The nanobody in this example covered a surface of a GCN5-related N-acetyltransferase from Cyanophyceae where helices, strands and an arginine-bearing loop came together. All structures and outcomes below came from a prediction model rather than experiment, and real binding may differ.

Target sequence: MLQVTYKTNLDNVDWHQMKSVLRADAFDNGRSHAQLKKSFENSYATCIAYADNQIIGTARVLSDGVCNAYIVDVWTLTIYRRQGIARTMMQIILEKLKGQHVYLTQVASYLFTAQDRLMANS

Starting nanobody: QVQLQESGGGLVQPGGSLRLSCIASGRTEGVFLMGWFRQVPGKERTFVSGIILEIGSTYYVNSVKGRFTISRDRAKNTVYLQMNSLKPEDTAVYYCAALDVDDQEVYWGQGTQVTVSS

Residues are numbered sequentially along each chain, without an antibody numbering scheme. At the start, the nanobody's CDR1 and CDR2 lay on nonpolar target residues such as M90, L94 and V102, while CDR3 reached the loop containing the target's R81 and R82. Each design was compared with the parent sequence, the best found up to that point.

## Design 1: position 102

D102Y, in CDR3, was predicted to weaken binding. The aspartate had hydrogen-bonded to the backbone of the target's G84, A86 and R87, and with tyrosine the nanobody could not be placed reliably. A carboxylate suits the exposed backbone NH groups at the start of a helix, an arrangement that a bulky ring probably could not reproduce.

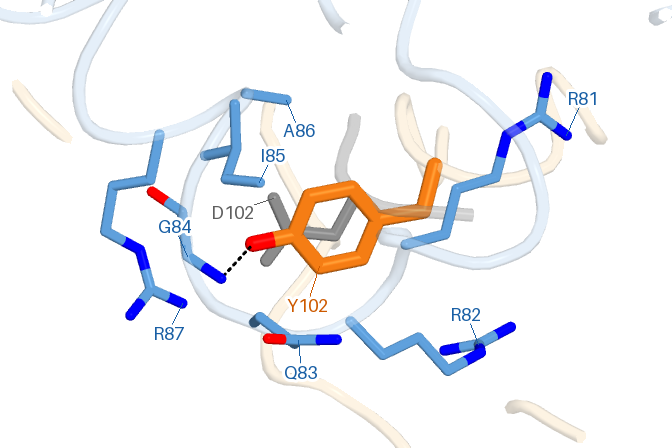
D102Y near target residues R82, G84, A86 and R87, with the old side chain gray, the new one orange and the target's residues blue. Dashes in these pictures mark polar contacts in a single prediction; the text goes by what most predictions agree on, which may be fewer bonds.

## Design 2: position 54

E54M, in CDR2, gave a predicted gain. Glutamate had only grazed the target's R87 and Q91, whereas methionine packed against Q91 and L94 as the nanobody shifted. A flexible, nonpolar chain probably suited this helix face better than a charge. E54M entered the parent sequence.

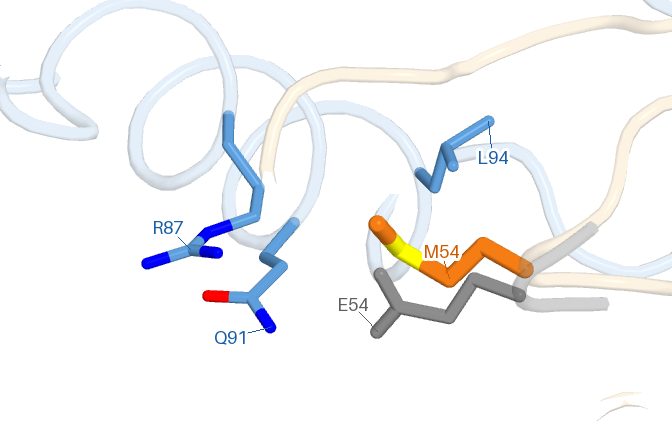
E54M with target residues R87, Q91 and L94.

## Design 3: position 101

V101Q, in CDR3, brought a large predicted loss. Valine had rested on the target's A86, and glutamine left no dependable model of the complex. Its polar amide may have been poorly accommodated in these nonpolar surroundings.

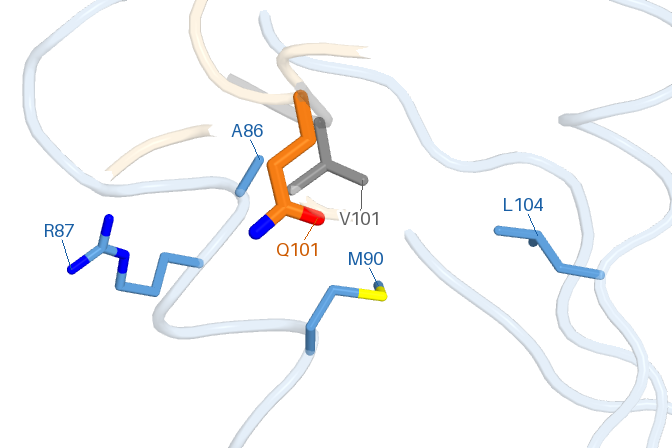
V101Q with target residues A86, M90 and L104.

## Design 4: positions 32, 54 and 103

F32L/M54A/D103G was predicted to weaken binding greatly, and no convincing bound arrangement emerged. In the parent, F32 of CDR1 covered the target's M90, L94 and L104, M54 lay on its helix, and D103 of CDR3 formed a salt bridge with its R82. Both nonpolar side chains shrank and a charge vanished together, so their separate costs were unknown.

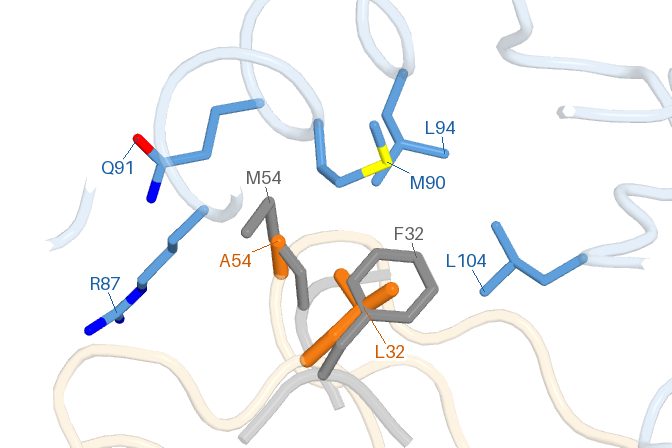
F32L and M54A with target residues M90, Q91, L94 and L104.

## Design 5: positions 30, 54 and 104

G30S/M54V/Q104F produced a predicted loss. Serine, in CDR1, made only glancing contact, and valine kept the target's Q91 but no longer reached L94. In CDR3, phenylalanine traded glutamine's hydrogen bonds to the target's R81 and V74 backbone for packing on V74, Q106 and V107. The nanobody also shifted, and its I52 left the target's V102. Weaker CDR2 packing may have outweighed the new contacts.

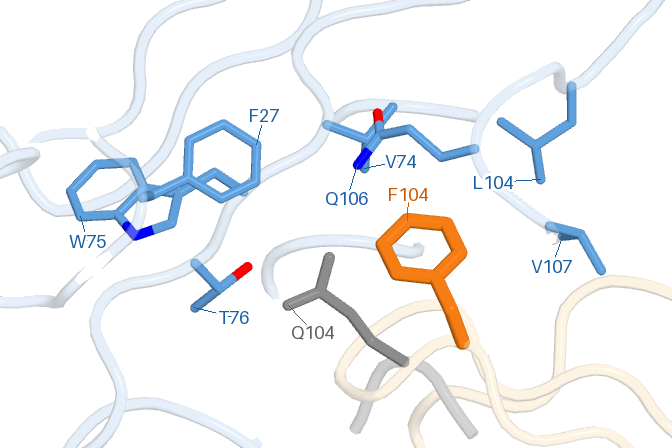
Q104F with target residues V74, Q106 and V107.

## Design 6: positions 27, 101 and 102

R27N/V101I/D102E was predicted to strengthen binding. Asparagine, in CDR1, gave up a hydrogen bond to the backbone of the target's R82 but removed a positive charge near that arginine. Isoleucine packed on the target's V74, M90 and L104, where valine had met A86. Glutamate formed a salt bridge with R82, as did the nanobody's D100 in the shifted complex. Fuller packing and better charge pairing plausibly both helped, and all three replacements were carried forward.

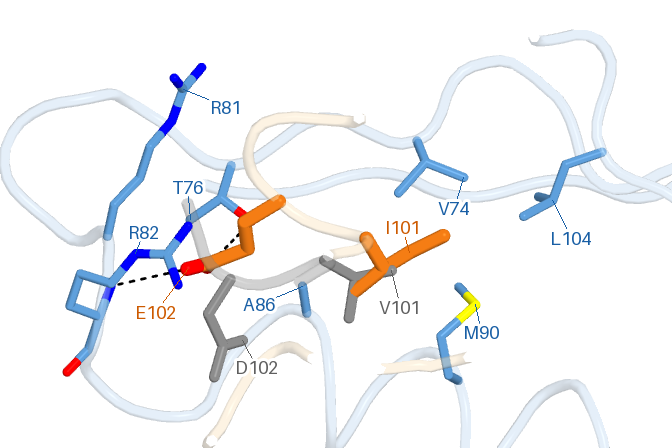
D102E and V101I with target residues V74, R82, M90 and L104.

## Design 7: position 101

With I101F, the predicted loss was large. Phenylalanine still touched the target's V74 and L104 but lost M90, the nanobody moved, and its E102 lost the salt bridge to the target's R82. Taken with the glutamine result, this suggested a site that preferred a compact, branched aliphatic side chain.

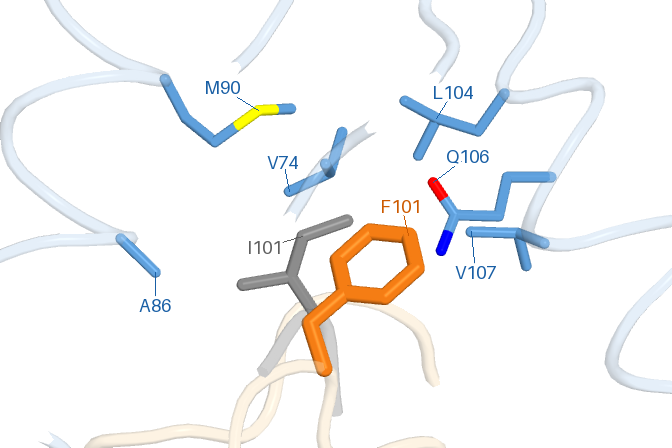
I101F with target residues V74, M90 and L104.

## Design 8: position 100

D100K, in CDR3, was predicted to weaken binding sharply. Aspartate had paired with the target's R82, and with lysine the model settled on no reliable complex. Reversing the charge probably turned attraction into repulsion.

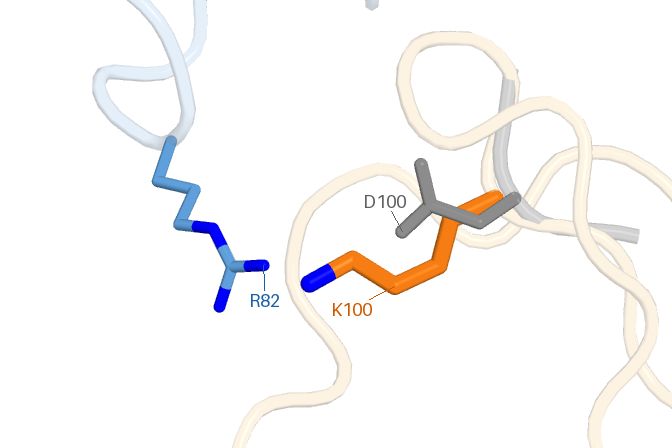
D100K with target residue R82.

## Design 9: positions 32, 52 and 101

F32I/I52W/I101F led to a large predicted loss, with the nanobody's placement uncertain. The original side chains had together covered the target's V74, M90, L94, V102 and L104. I101F had already been costly alone, so little could be concluded about the other two replacements.

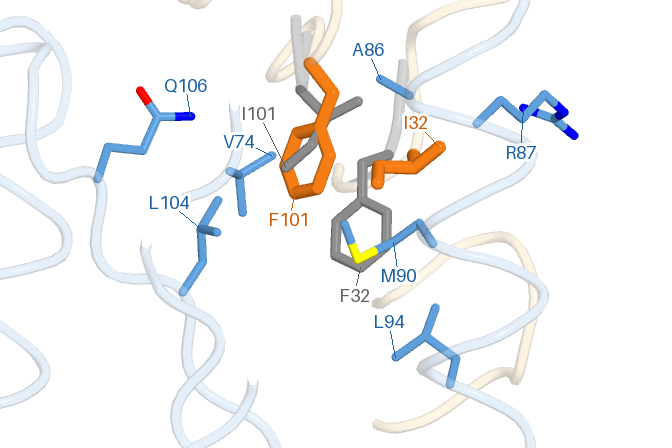
I101F and F32I with target residues V74, M90, L94 and L104.

## Design 10: positions 34, 102 and 104

M34V/E102Q/Q104S was predicted to weaken binding. Neither side chain at position 34 made steady contact with the target. Glutamine 102 kept glutamate's packing and backbone hydrogen bond but could not form its salt bridge with the target's R82. Serine 104 lost the hydrogen bond to the target's V74 and only brushed Q106. Either missing interaction could have mattered.

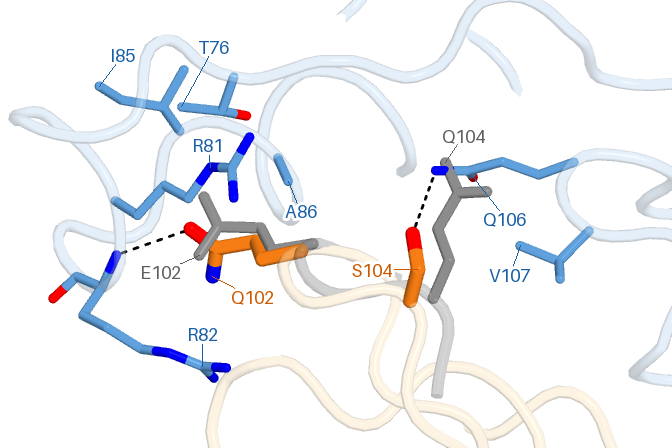
E102Q and Q104S with target residues R81, R82, A86 and Q106.

## Design 11: position 29

A predicted gain followed E29I, in CDR1. Glutamate had formed a salt bridge with the target's R82, whereas isoleucine packed on R82, G84 and R87. The nanobody's E102 also gained hydrogen bonds to the target's R81 and A86. Arginine has a nonpolar stem, and with other acidic residues already serving R82, covering that stem was perhaps worth more than another charge pair. E29I was retained.

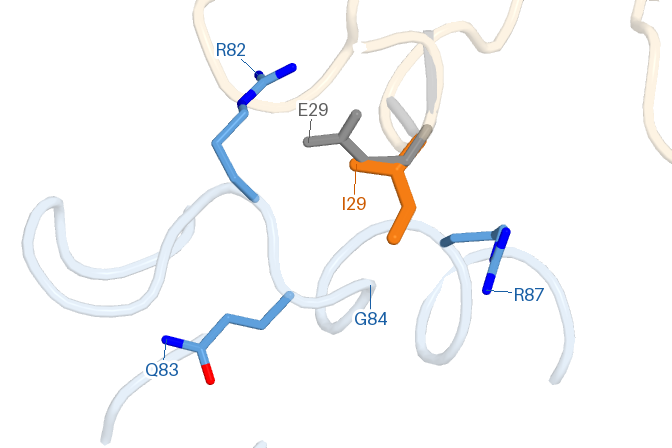
E29I with target residues R82, G84 and R87.

## Design 12: positions 29, 35, 59 and 99

I29L/G35Q/Y59F/L99H was predicted to weaken binding severely and yielded no trustworthy complex. It reshaped the side chain lying on the target's arginines, enlarged a glycine near the target's F112 and put a polar ring where leucine had packed on F112. It also removed the hydroxyl with which Y59, in CDR2, could bond to the target's V102 backbone. No single cause could be isolated.

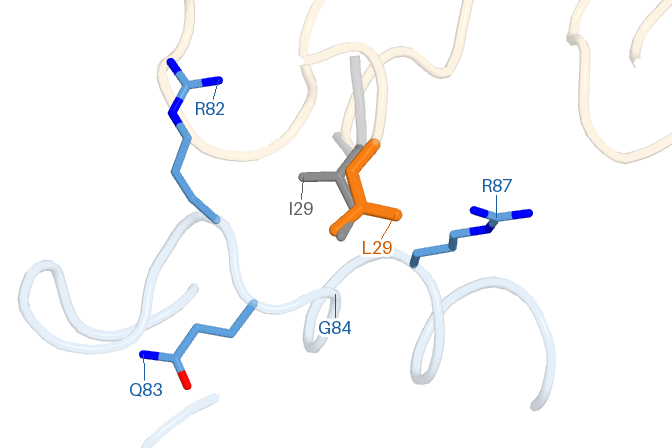
I29L with target residues R82, G84 and R87.

## Design 13: positions 29, 52, 99 and 102

I29V/I52L/L99W/E102H gave a large predicted loss, and the binding mode was unresolved. Three packing residues changed shape, and histidine replaced a glutamate that had bonded to the target's T76, R81, R82 and A86. Disruption of that network was one plausible contributor.

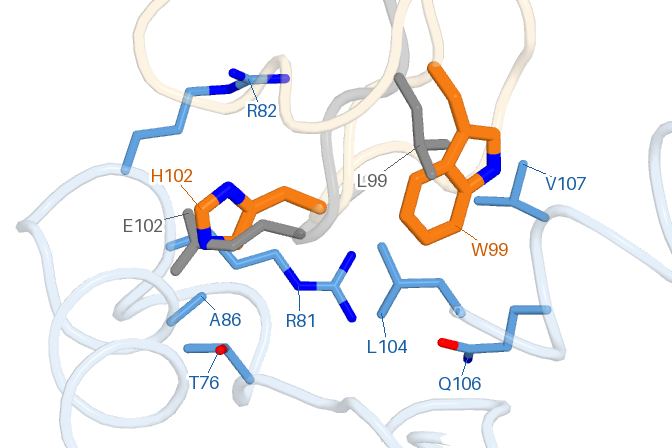
E102H and L99W with target residues T76, R82, A86 and V107.

## Design 14: positions 30, 31, 55 and 104

G30S/V31I/I55M/Q104F was predicted to strengthen binding. The two CDR1 positions had little or no target contact before or after. Methionine 55 kept isoleucine's contact with the target's L94 and added V102. Phenylalanine 104 packed on the target's V74, L104 and Q106, replacing a glutamine that by then made only faint contacts.

G30S and Q104F had also appeared in design 5, but there the glutamine had hydrogen bonds to lose and M54 was shortened too. Their value may therefore have depended on context. All four replacements joined the parent sequence.

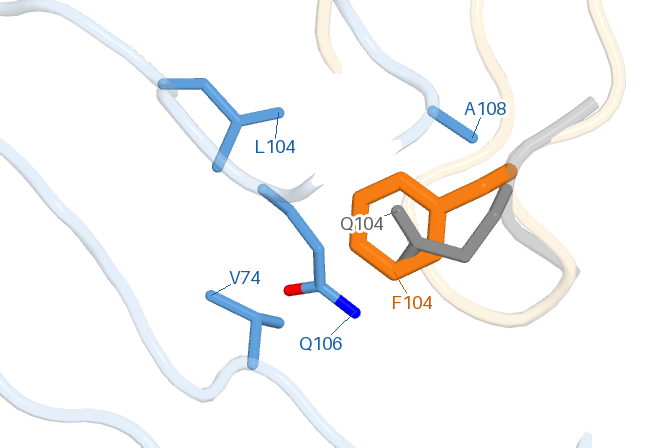
Q104F with target residues V74, L104 and Q106.

## Design 15: positions 32, 54, 59 and 98

F32I/M54I/Y59E/A98L resulted in a large predicted loss. Isoleucine 32 kept the target's M90 and gained R87 but lost L94 and L104, and glutamate 59 lost the hydrogen bond to the target's V102. Isoleucine 54 retained methionine's partners, while position 98 stayed peripheral. As the nanobody shifted, its I52 and M55 also left V102, suggesting that its hold on the target's strand had loosened.

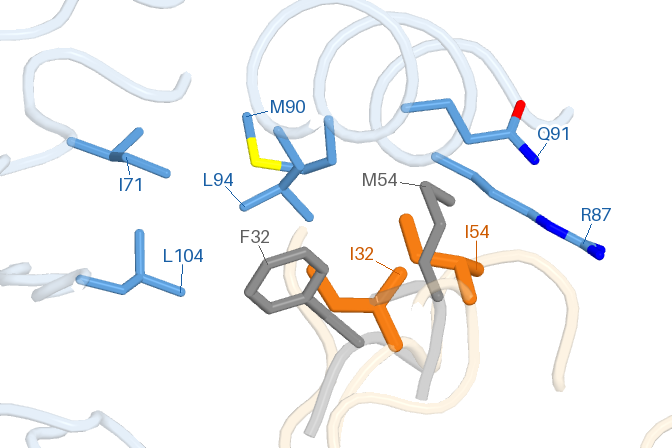
M54I and F32I with target residues R87, M90, L94 and L104.

## Design 16: positions 30, 59, 100 and 102

S30Y/Y59I/D100G/E102D was predicted to weaken binding markedly, and the model found no clear way to dock it. It added bulk near the target's R82, replaced the tyrosine bonded to the target's V102, removed the D100 salt bridge and shortened E102. Aspartate 102 had been tolerated at the start, so this outcome could not be assigned to it alone.

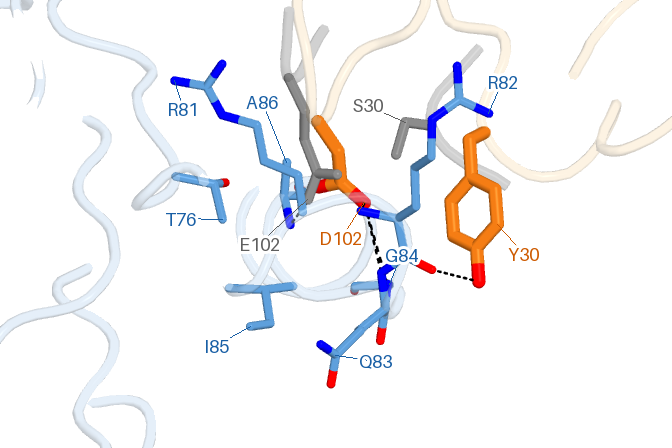
E102D and S30Y with target residues T76, R81, R82 and A86.

## What the predictions favored

Design 14 was the best overall, carrying R27N/E29I/G30S/V31I/E54M/I55M/V101I/D102E/Q104F. It represented a large predicted gain over the start, although its modelled interface was only moderately certain.

Final nanobody: QVQLQESGGGLVQPGGSLRLSCIASGNTISIFLMGWFRQVPGKERTFVSGIILMMGSTYYVNSVKGRFTISRDRAKNTVYLQMNSLKPEDTAVYYCAALDIEDFEVYWGQGTQVTVSS

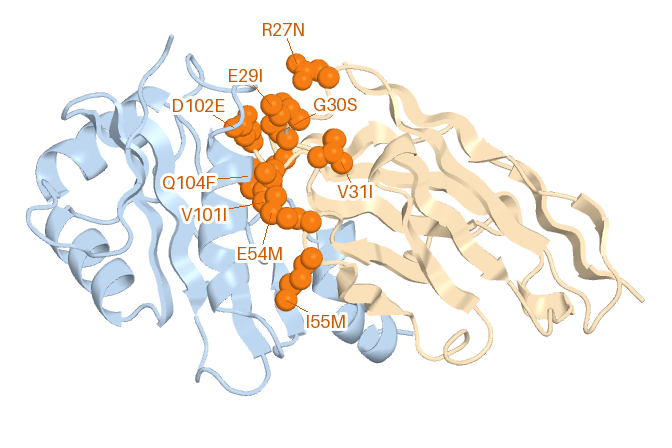
The whole final complex, with the target pale blue, the nanobody pale orange and the side chains that differ from the start shown as orange spheres.

On the target's nonpolar patch of V74, M90, L94, V102 and L104, the predictions favored hydrophobic side chains of suitable shape: a branched aliphatic residue at nanobody position 101, methionine at 54, and the accompanying F32, I52, M55 and F104. The nanobody's Y59 added a hydrogen bond to the V102 backbone, while its L33, F37, L99 and V106 covered the target's helix at L111 and F112.

Around the target's R82, the predictions favored acidic CDR3 residues, with D100 and D103 forming the final salt bridges and E102 hydrogen-bonding to T76 and the nearby backbone. At nanobody position 29, isoleucine packed along the arginines was preferred to a further acid.

The clearest things to avoid were lysine at nanobody position 100, glutamine or phenylalanine at 101, and tyrosine at 102. Every design that replaced F32, I52 or Y59 also gave a predicted loss, although those positions were never changed alone.